# Tuning an antibody against a Natrinema HalOD1 domain

The target is a HalOD1 output domain-containing protein from Natrinema: MTKNENGRIHRFDSIADETPTEAVIRSHASLRDKQPIDLSPLADAIPCNALNALVNTGDEVTVTFTYEGTQTTVHGDGEIVIHEPA

The starting antibody Fv, with heavy chain (HC) and light chain (LC) each numbered sequentially: VH: QVQLQQSGAEVKKPGESLKISCKGSGYDFTVSFIGWVRQMPGKGLEWMGIILPGADYIRYSPSFQGQVTISADKSISTAYMQWSSLKASDTAMYYCARSRNYGGITVRSYDDDPFEIWGQGTMVTVSS VL: DIQMTQSPSTLSASVGDRVTITCRASQSISSGLAWYQQKPGKAPKLLIYQASTLQSGVPSRFSGSESGTEFTLTISSLQPDDFATYYCQQQFSEPLTFGQGTKLEIK

A model of the two together, with the target as the first chain:
């Protein structure tokens, strides 16, 4: 049952020497208070080498996909935005 | 202006090799998907596969796996489709298309308008 | 593989008519559906992506809707330029299958 049409937005920043793939996994694990091994395989949502290559192209690039029931957006500047549906 | 220019029509015999090209301009070639579509004479559209040139990431439809090779040369913003040994059944129009979306994945960048653009097609005729 | 069943195969209509073309997916594809227009000798042209979003430059008489696994392309008032073949394509899961096409002919 949903009562909120706007959903929830969570923002995370990448950390030094972290790949975009690693940042996505860490952000989702943190959001859910879980270990990375308890998440669904990220590779099932997006090819990890493609995610890393695209995001590292430049600061203006964003990549959006569905992961763990959320819309996840990865920014070239290192920001991870997780939008939980209402 | 985003454009895809495909190489010219080809007339070939069975058993010959062929490489056709799709040159992108007006956008960052490395951050867009290039899909390939076949249309046999009088028939519908068939998805053949896709490449993401910036990641050297290539996927094929099972119907075309092992029958064609998709590649790209980023230095000249060009994608390719290649046959090592053509068959008469390869006679078709071949299109390339640039898109921001693949399989639920959306890529946006500074230069992402329009969402999808098609090349003009390359007619390949294979006959004895 | 996800099958896309398009109906009707051929549709005869007059200028000014309201036209509806349907695609049914064999399983859920969320909103991952595109509609294309193709004229003889020309490349396909994207009309609608993500089931209902018009591509820039497409006339507003074109619209898309979805209900479950059924997707509909509607042309609210048919114009002479609209006589063409229309394809749907699911863009959710490989292979990115097309419907078989609907040829829209002048009556």
């Amino acid at each position: 049952m949903t009562k909120n049409e706007n959903g929830r937005i969570h923002r995370f920043d990448s950390i030094a020497d972290e790949t975009p793939t690693e940042a996505v996994i860490r952000s989702h694990a943190s959001l859910r208070d879980k270990q990375p091994i308890d998440l669904s395989p990220l590779a099932d949502a997006i090819p990890c080498n493609a995610l890393n290559a695209l995001v590292n192209t430049g600061d203006e690039v964003t990549v959006t996909f569905t992961y763990e029931g959320t819309q996840t957006t990865v920014h070239g500047d290192g920001e991870i935005v997780i939008h939980e549906p209402a | 202006q985003v454009q895809l220019q495909q190489s010219g029509a080809e007339v070939k015999k069975p058993g010959e090799s062929l490489k056709i090209s799709c040159k992108g301009s007006g956008y960052d070639f490395t951050v867009s998907f290039i899909g390939w579509v076949r249309q046999m004479p009088g028939k519908g559209l068939e998805w053949m596969g896709i490449i993401l040139p910036g990641a050297d990431y290539i996927r094929y439809s099972p119907s075309f796996q092992g029958q064609v090779t998709i590649s790209a040369d980023k230095s000249i913003s060009t994608a390719y489709m290649q046959w090592s040994s053509l068959k008469a059944s390869d006679t078709a129009m071949y299109y390339c298309a640039r898109s921001r979306n693949y399989g639920g994945i959306t890529v946006r960048s500074y230069d992402d308008d329009p969402f999808e653009i098609w090349g003009q097609g390359t007619m390949v005729t294979v006959s004895s | 593989d996800i099958q896309m069943t398009q109906s009707p195969s051929t549709l005869s209509a007059s200028v000014g008519d309201r036209v509806t073309i349907t695609c049914r997916a064999s399983q859920s594809i969320s909103s991952g559906l595109a509609w294309y227009q193709q004229k003889p000798g020309k490349a396909p042209k994207l009309l609608i992506y993500q089931a209902s979003t018009l591509q820039s430059g497409v006339p507003s008489r074109f619209s898309g809707s979805e209900s479950g696994t059924e997707f509909t392309l509607t042309i609210s008032s048919l114009q002479p330029d609209d006589f063409a073949t229309y394809y749907c394509q699911q863009q959710f899961s490989e292979p990115l299958t097309f419907g078989q096409g609907t040829k829209l002919e002048i009556k």

Every structure and binding effect here is computed, not measured.

## 1. HC G104→K, V107→K and Y110→F

These mutations sit in CDR-H3, where HC G104 grazes target T64 and F65, HC V107 rests on target L54, and HC Y110 meets target E60. Versus the starting design, this variant is predicted to be a much weaker binder, and it is dropped.

No reliable bound structure emerges. Putting a charged lysine against a hydrophobic leucine is a plausible cause, though any of the mutations could contribute.

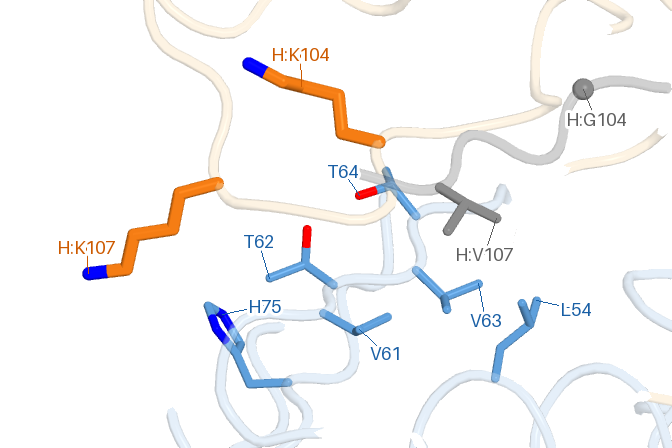
HC V107→K and G104→K overlaid on the earlier pose near target L54 and V61–T64, with old side chains gray, new ones orange and target residues blue. Only one of the repeated predictions is pictured each time, with dashes for its possible hydrogen bonds; only those that persist from model to model count as bonds in the text.

## 2. HC G54→M, A55→N and Y57→V

In CDR-H2, HC G54 brushes target A53, HC A55 sits against target A50, and HC Y57 leans on target P47. According to the structural model, these mutations sharply decrease binding, so the starting design stays.

The model cannot place this variant confidently. Larger side chains may crowd the target's helix, while valine lacks the flat ring that suits a proline.

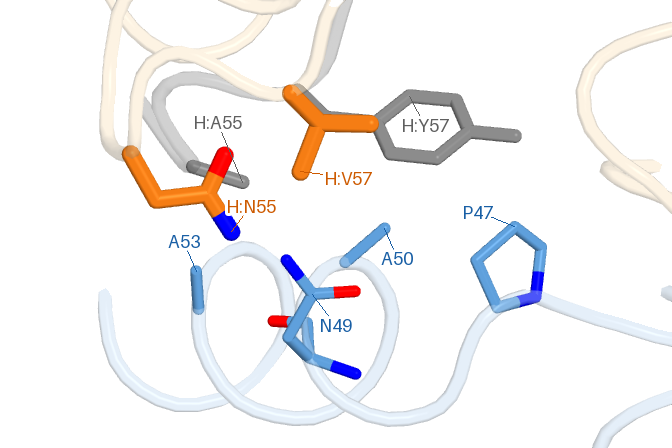
HC A55→N and Y57→V overlaid on the earlier pose beside target P47, N49, A50 and A53.

## 3. HC N101→W and Y110→P

Back in CDR-H3, HC N101 has no lasting target contact, while HC Y110 touches target E60. Against the starting design, this pair likely wins on predicted binding, and it becomes the working design.

Neither new residue holds a steady contact. Elsewhere, HC V31 moves from target T57 to V61, HC Y57 moves from target P47 to N49, and HC Y102 picks up P47. The benefit may be indirect, perhaps through proline stiffening the loop, but neither mutation is tested alone.

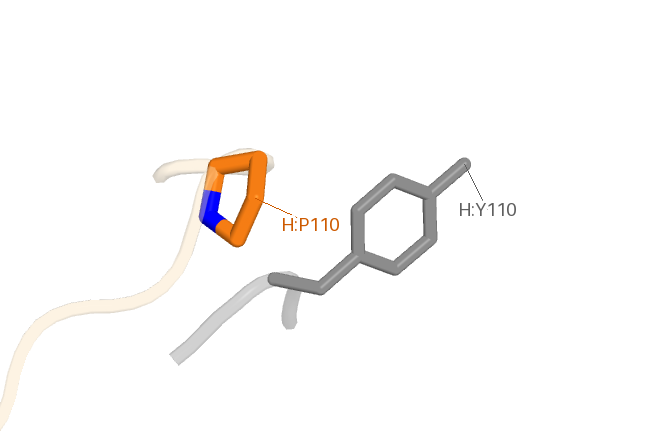
HC Y110→P with the old binder overlaid on the new pose, and no target residue near enough to draw.

## 4. HC G54→V

HC G54 has no side chain and only skims target T57. The substitution is predicted to enhance affinity, and it joins the working design.

Valine nestles against target A53, L54 and T57, probably filling space on the helix that glycine leaves empty. Its neighbors adjust too: HC A55 settles on target A50, and HC Y57 leaves target N49 and A50 for P47, which HC Y102 releases.

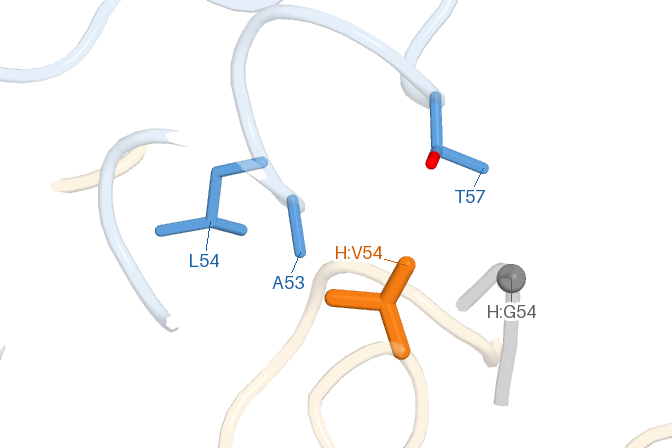
HC G54→V beside target A53, L54 and T57.

## 5. HC V107→I, R108→I and S109→V

HC V107 contacts target L54, HC R108 forms a backbone hydrogen bond with target T62, and HC S109 brushes target E60 and V61. In simulations of the complex, this variant is predicted to bind about as favorably as the working design, and it is not kept.

HC I107 still meets target L54, and HC V109 only grazes target V61. HC I108 keeps the hydrogen bond and adds packing on target T62. A bond between backbones needs no particular side chain, which may explain the tolerance.

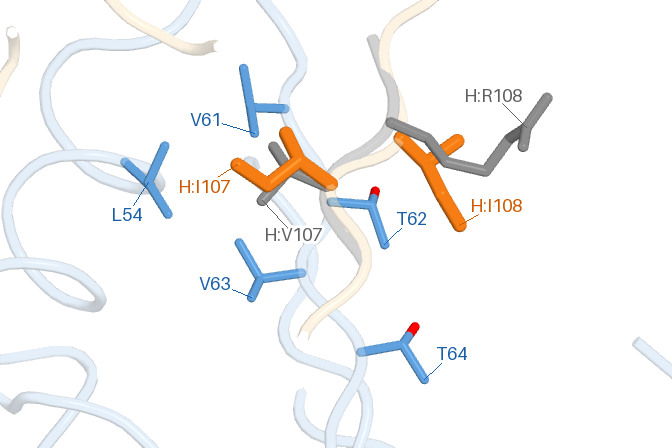
HC V107→I and R108→I near target L54 and V61–T64.

## 6. HC Y57→D, T106→N and V107→S

HC Y57 covers target P47, the backbone of HC T106 hydrogen-bonds to that of target T64, and HC V107 touches target L54. Versus the working design, this variant is expected to be far weaker, and it is discarded.

Its bound position is uncertain. Aspartate and serine replace nonpolar contacts with groups that prefer water, which could undermine both loops at once.

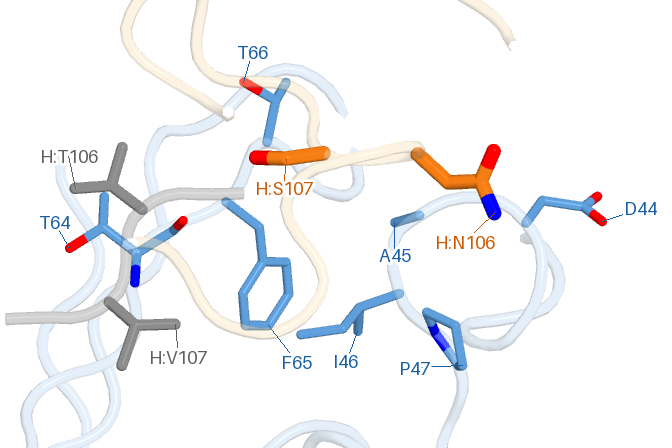
HC V107→S and T106→N overlaid on the earlier pose near target D44–P47 and T64–T66.

## 7. HC Y57→H and R108→K

HC Y57 lies on target P47, and HC R108 pairs with the backbone of target T62. According to the structural model, these mutations leave binding essentially unaffected, so the working design stands.

Both interactions survive. Histidine still offers the proline a flat ring, and lysine makes the same backbone bond as arginine.

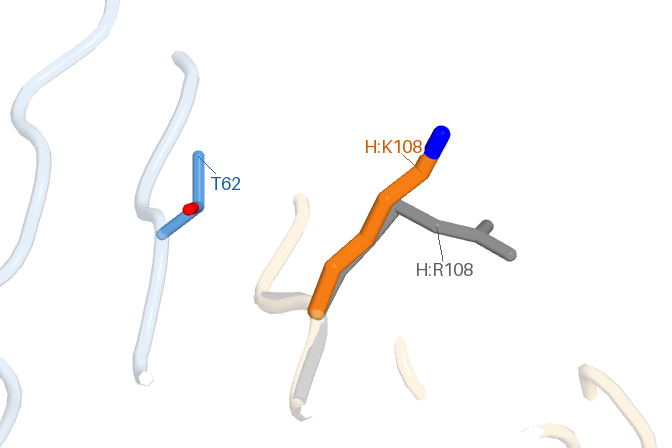
HC R108→K beside target T62.

## 8. HC D28→T, V107→I and R108→T

HC D28, in CDR-H1, grazes target D59, while HC V107 meets target L54 and HC R108 bonds to target T62. Against the working design, this variant likely ties on computed binding, and it is set aside.

HC T28 has no steady contact, and removing a negative charge near an aspartate brings no evident gain. HC I107 and T108 preserve the old interactions, suggesting again that position 108 needs no positive charge.

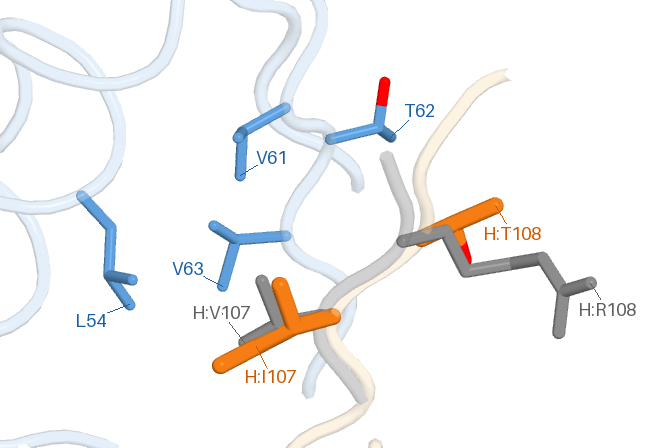
HC V107→I and R108→T near target L54 and V61–V63.

## 9. HC Y57→F

This mutation removes just the hydroxyl from the HC tyrosine resting on target P47. It is predicted to be neutral for affinity, and the working design keeps tyrosine.

Phenylalanine lies against the same proline, so the hydroxyl appears dispensable.

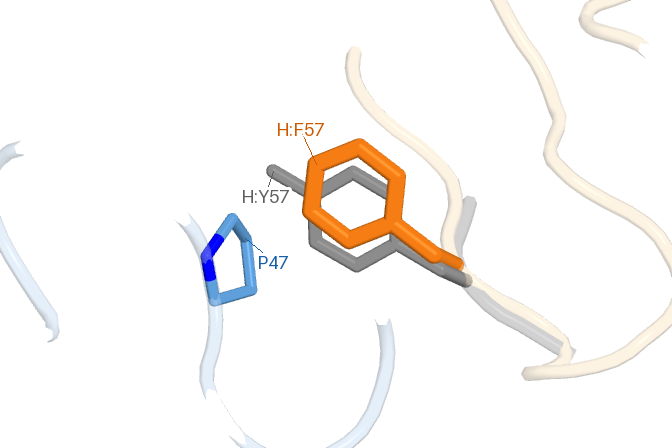
HC Y57→F beside target P47.

## 10. HC I34→L, L52→I and S109→V

HC I34 makes no steady target contact, HC L52 touches target A50 and L54, and HC S109 skims target E60 and V61. In simulations, this variant is predicted to bind more favorably than the working design, and it takes its place.

HC I52 now contacts target L54 without A50, while HC L34 and V109 make little or no contact. HC F33 moves onto target L54 as HC V31 and V107 ease off it, and V31 regains target T57. Better packing around the target's leucine may explain the gain, though no mutation can take sole credit.

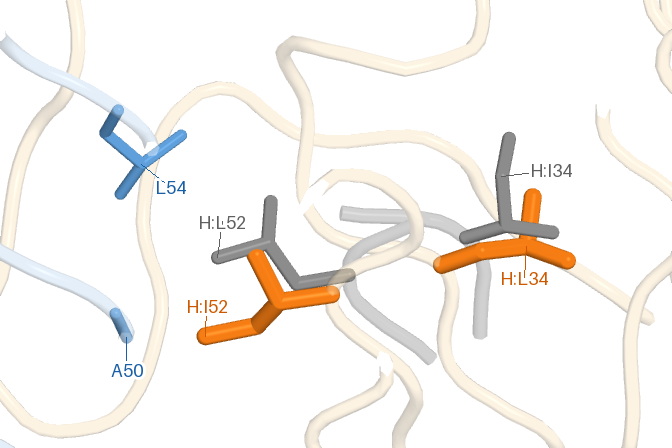
HC L52→I and I34→L, with target A50 and L54.

## 11. HC V54→Q and A55→F

HC V54 fits against target A53, L54 and T57, and HC A55 against target A50. Versus the working design, this variant is expected to be a much weaker binder, and it is dropped.

HC Q54 retains only target A53, while HC F55 meets target N49 and A53 instead of A50. These bigger residues seem unable to sit as closely against the helix.

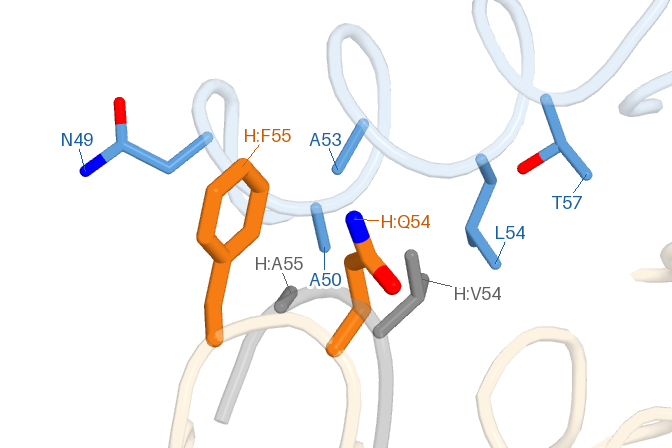
HC A55→F and V54→Q near target N49, A50, A53, L54 and T57.

## 12. HC S32→G, A55→Q and P110→G

HC S32 brushes target L54, HC A55 meets target A50, and HC P110 by now rests on target E60. According to the structural model, these mutations greatly decrease binding, and none is kept.

Both glycines merely graze the target. HC Q55 sits on target A53, HC V54 loses target A53 and L54, HC Y57 slides from target P47 to N49 and A50, and HC I52 picks up A50. Glutamine may push CDR-H2 out of place, while the glycines could loosen the other loops.

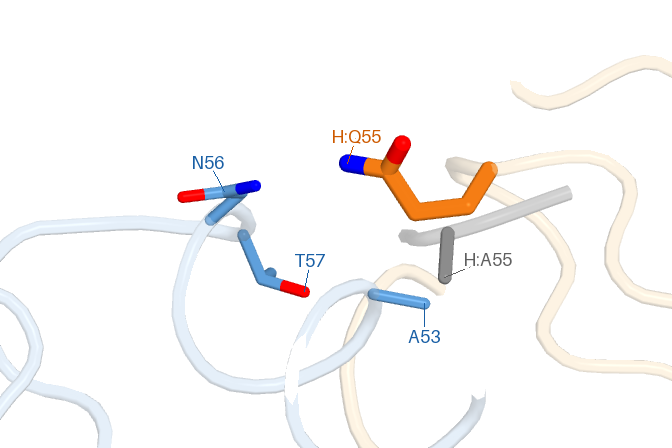
HC A55→Q near target A53, N56 and T57, with the old binder overlaid on the new pose.

## 13. HC A55→H, V107→S and R108→L

HC A55 touches target A50, HC V107 lightly contacts target L54 and V61–V63, and HC R108 bonds to target T62. Against the working design, this variant likely loses heavily on predicted binding, and it is discarded.

No dependable complex is predicted. Since position 108 has accepted varied side chains, the bulky histidine and polar serine are the likelier causes.

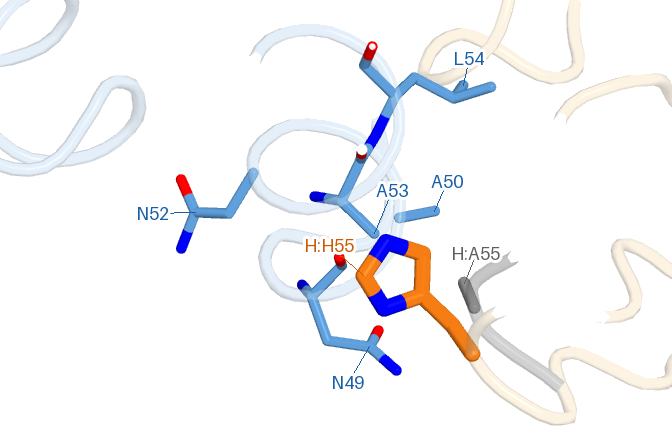
HC A55→H overlaid on the earlier pose near target N49, A50 and N52–L54.

## 14. HC S32→D, I105→F and T106→Q

HC S32 grazes target L54, HC I105 lies against target I46, and HC T106 pairs with the backbone of target T64. These substitutions are predicted to reduce affinity greatly, so the working design stays.

HC F105 reaches target I46, P47 and F65, HC Q106 keeps the backbone bond, and HC V107 gains target V63. These contacts do not explain the loss. HC D32 has no steady contact, but bringing a charge near target L54 could be costly.

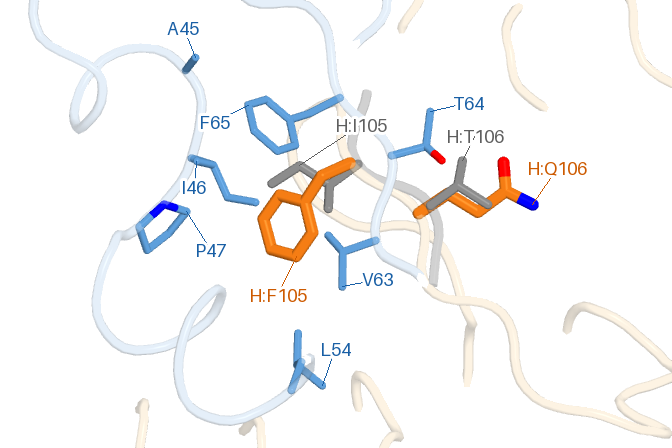
HC I105→F and T106→Q among target A45–P47, L54 and V63–F65.

## 15. HC I52→L and R108→I, with LC G32→S

HC I52 touches target L54, HC R108 bonds to target T62, and LC G32, in CDR-L1, has no steady contact. In simulations, this variant is predicted to bind far less favorably than the working design, and it is dropped.

HC L52 shifts to target A50, and HC V31 replaces HC F33 on target L54. HC I108 loses the backbone bond and only skims target T64, while LC S32 stays uninvolved. Isoleucine kept that bond in variant 5, so the trouble probably depends on its surroundings here.

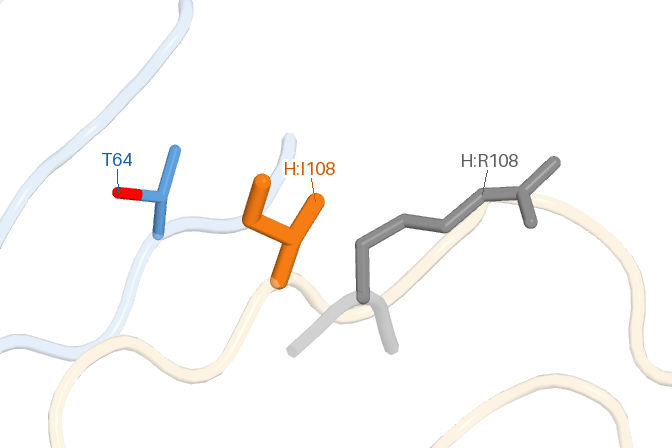
HC R108→I near target T64, with the old binder overlaid on the new pose.

## 16. HC I105→N

HC I105 makes a hydrophobic contact with target I46. Versus the working design, the asparagine variant is expected to be far weaker, and isoleucine stays.

HC N105 still touches target I46, and HC V107 gains target V63. Chemistry is the likely problem: an amide gives up hydrogen bonds to water when buried, and the target's isoleucine side chain cannot replace them.

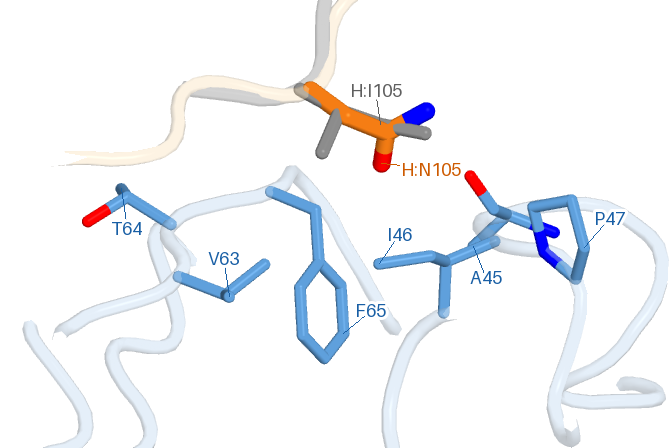
HC I105→N among target A45–P47 and V63–F65.

## 17. HC I52→L and V54→G

These mutations restore starting residues where HC I52 meets target L54 and HC V54 meets target A53, L54 and T57. According to the structural model, they sharply decrease binding, and neither is kept.

HC G54 only brushes target A53, and HC L52 touches target A50 and L54. HC V107 returns to that leucine as HC F33 leaves it. Variant 4 suggests that losing the valine explains at least part of the drop.

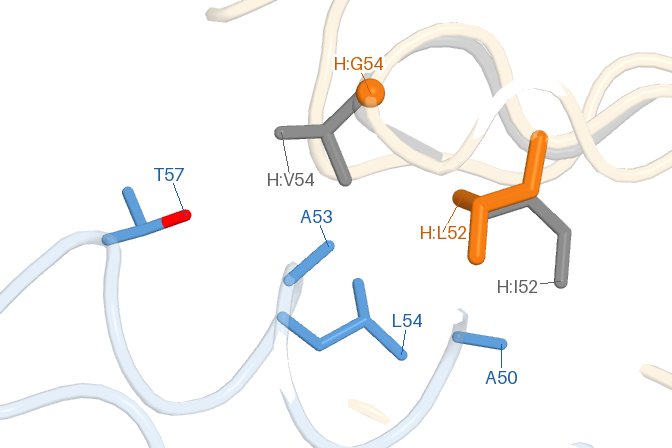
HC I52→L and V54→G near target A50, A53, L54 and T57.

## 18. HC S32→R, V54→L and T106→R

HC S32 skims target L54, HC V54 sits on target A53, L54 and T57, and HC T106 bonds to target T64. Against the working design, this variant likely loses on computed binding by a wide margin, and it is discarded.

HC R106 keeps the backbone bond, HC V109 gains target V61, and HC R32 finds no steady partner. HC L54 holds only target A53, and HC I52 loses the target's leucine. The longer residue at HC 54 may fit poorly, though the arginines could also contribute.

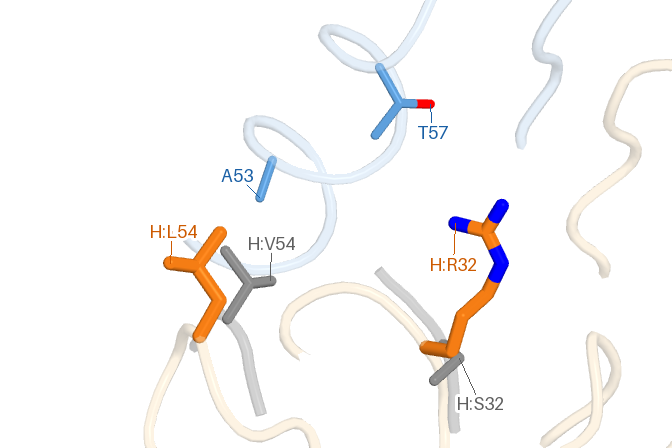
HC V54→L and S32→R near target A53 and T57, with the old binder overlaid on the new pose.

## The final design

Variant 10 is the best overall, with a confidently modeled interface and much stronger predicted binding than the start. It carries HC I34→L, L52→I, G54→V, N101→W, S109→V and Y110→P.

Its sequence: VH: QVQLQQSGAEVKKPGESLKISCKGSGYDFTVSFLGWVRQMPGKGLEWMGIIIPVADYIRYSPSFQGQVTISADKSISTAYMQWSSLKASDTAMYYCARSRWYGGITVRVPDDDPFEIWGQGTMVTVSS VL: DIQMTQSPSTLSASVGDRVTITCRASQSISSGLAWYQQKPGKAPKLLIYQASTLQSGVPSRFSGSESGTEFTLTISSLQPDDFATYYCQQQFSEPLTFGQGTKLEIK

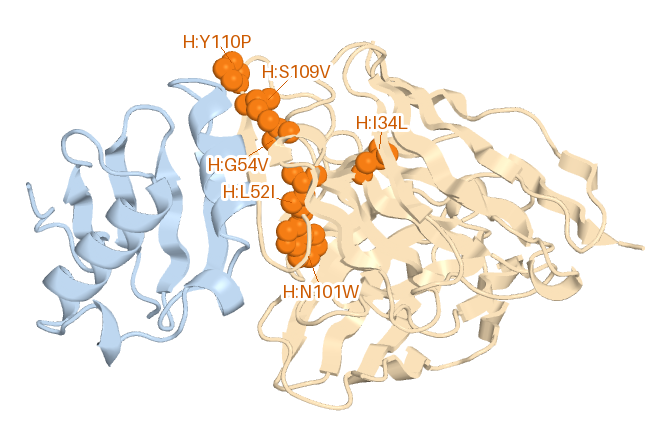
The final complex, with the target pale blue, the binder pale orange and side chains that differ from the start as orange spheres.

## What this target wants

The predictions favor close, nonpolar packing on the target's helix. HC F33 and I52 meet target L54, HC V31 meets target T57, and a compact valine at HC 54 spans target A53, L54 and T57. A small alanine appears to suit HC 55, against target A50: every variant enlarging it fares badly, though always alongside other mutations.

Next to that helix, the models favor a ring at HC 57 on target P47, whether tyrosine, phenylalanine or histidine, and isoleucine at HC 105 on target I46. HC 106 and 108 hydrogen-bond through their backbones to target T64 and T62 on a strand, and 108 can accept varied side chains while that pairing holds. Valine or isoleucine suits HC 107, and the favored CDR-H3 carries HC W101 together with P110, which rests on target E60.

The predictions argue against asparagine at HC 105 and glycine at HC 54. Less certainly, since the evidence comes from combined mutations, they also disfavor long side chains at HC 54 and 55, polar ones at HC 107 and charges at HC 32.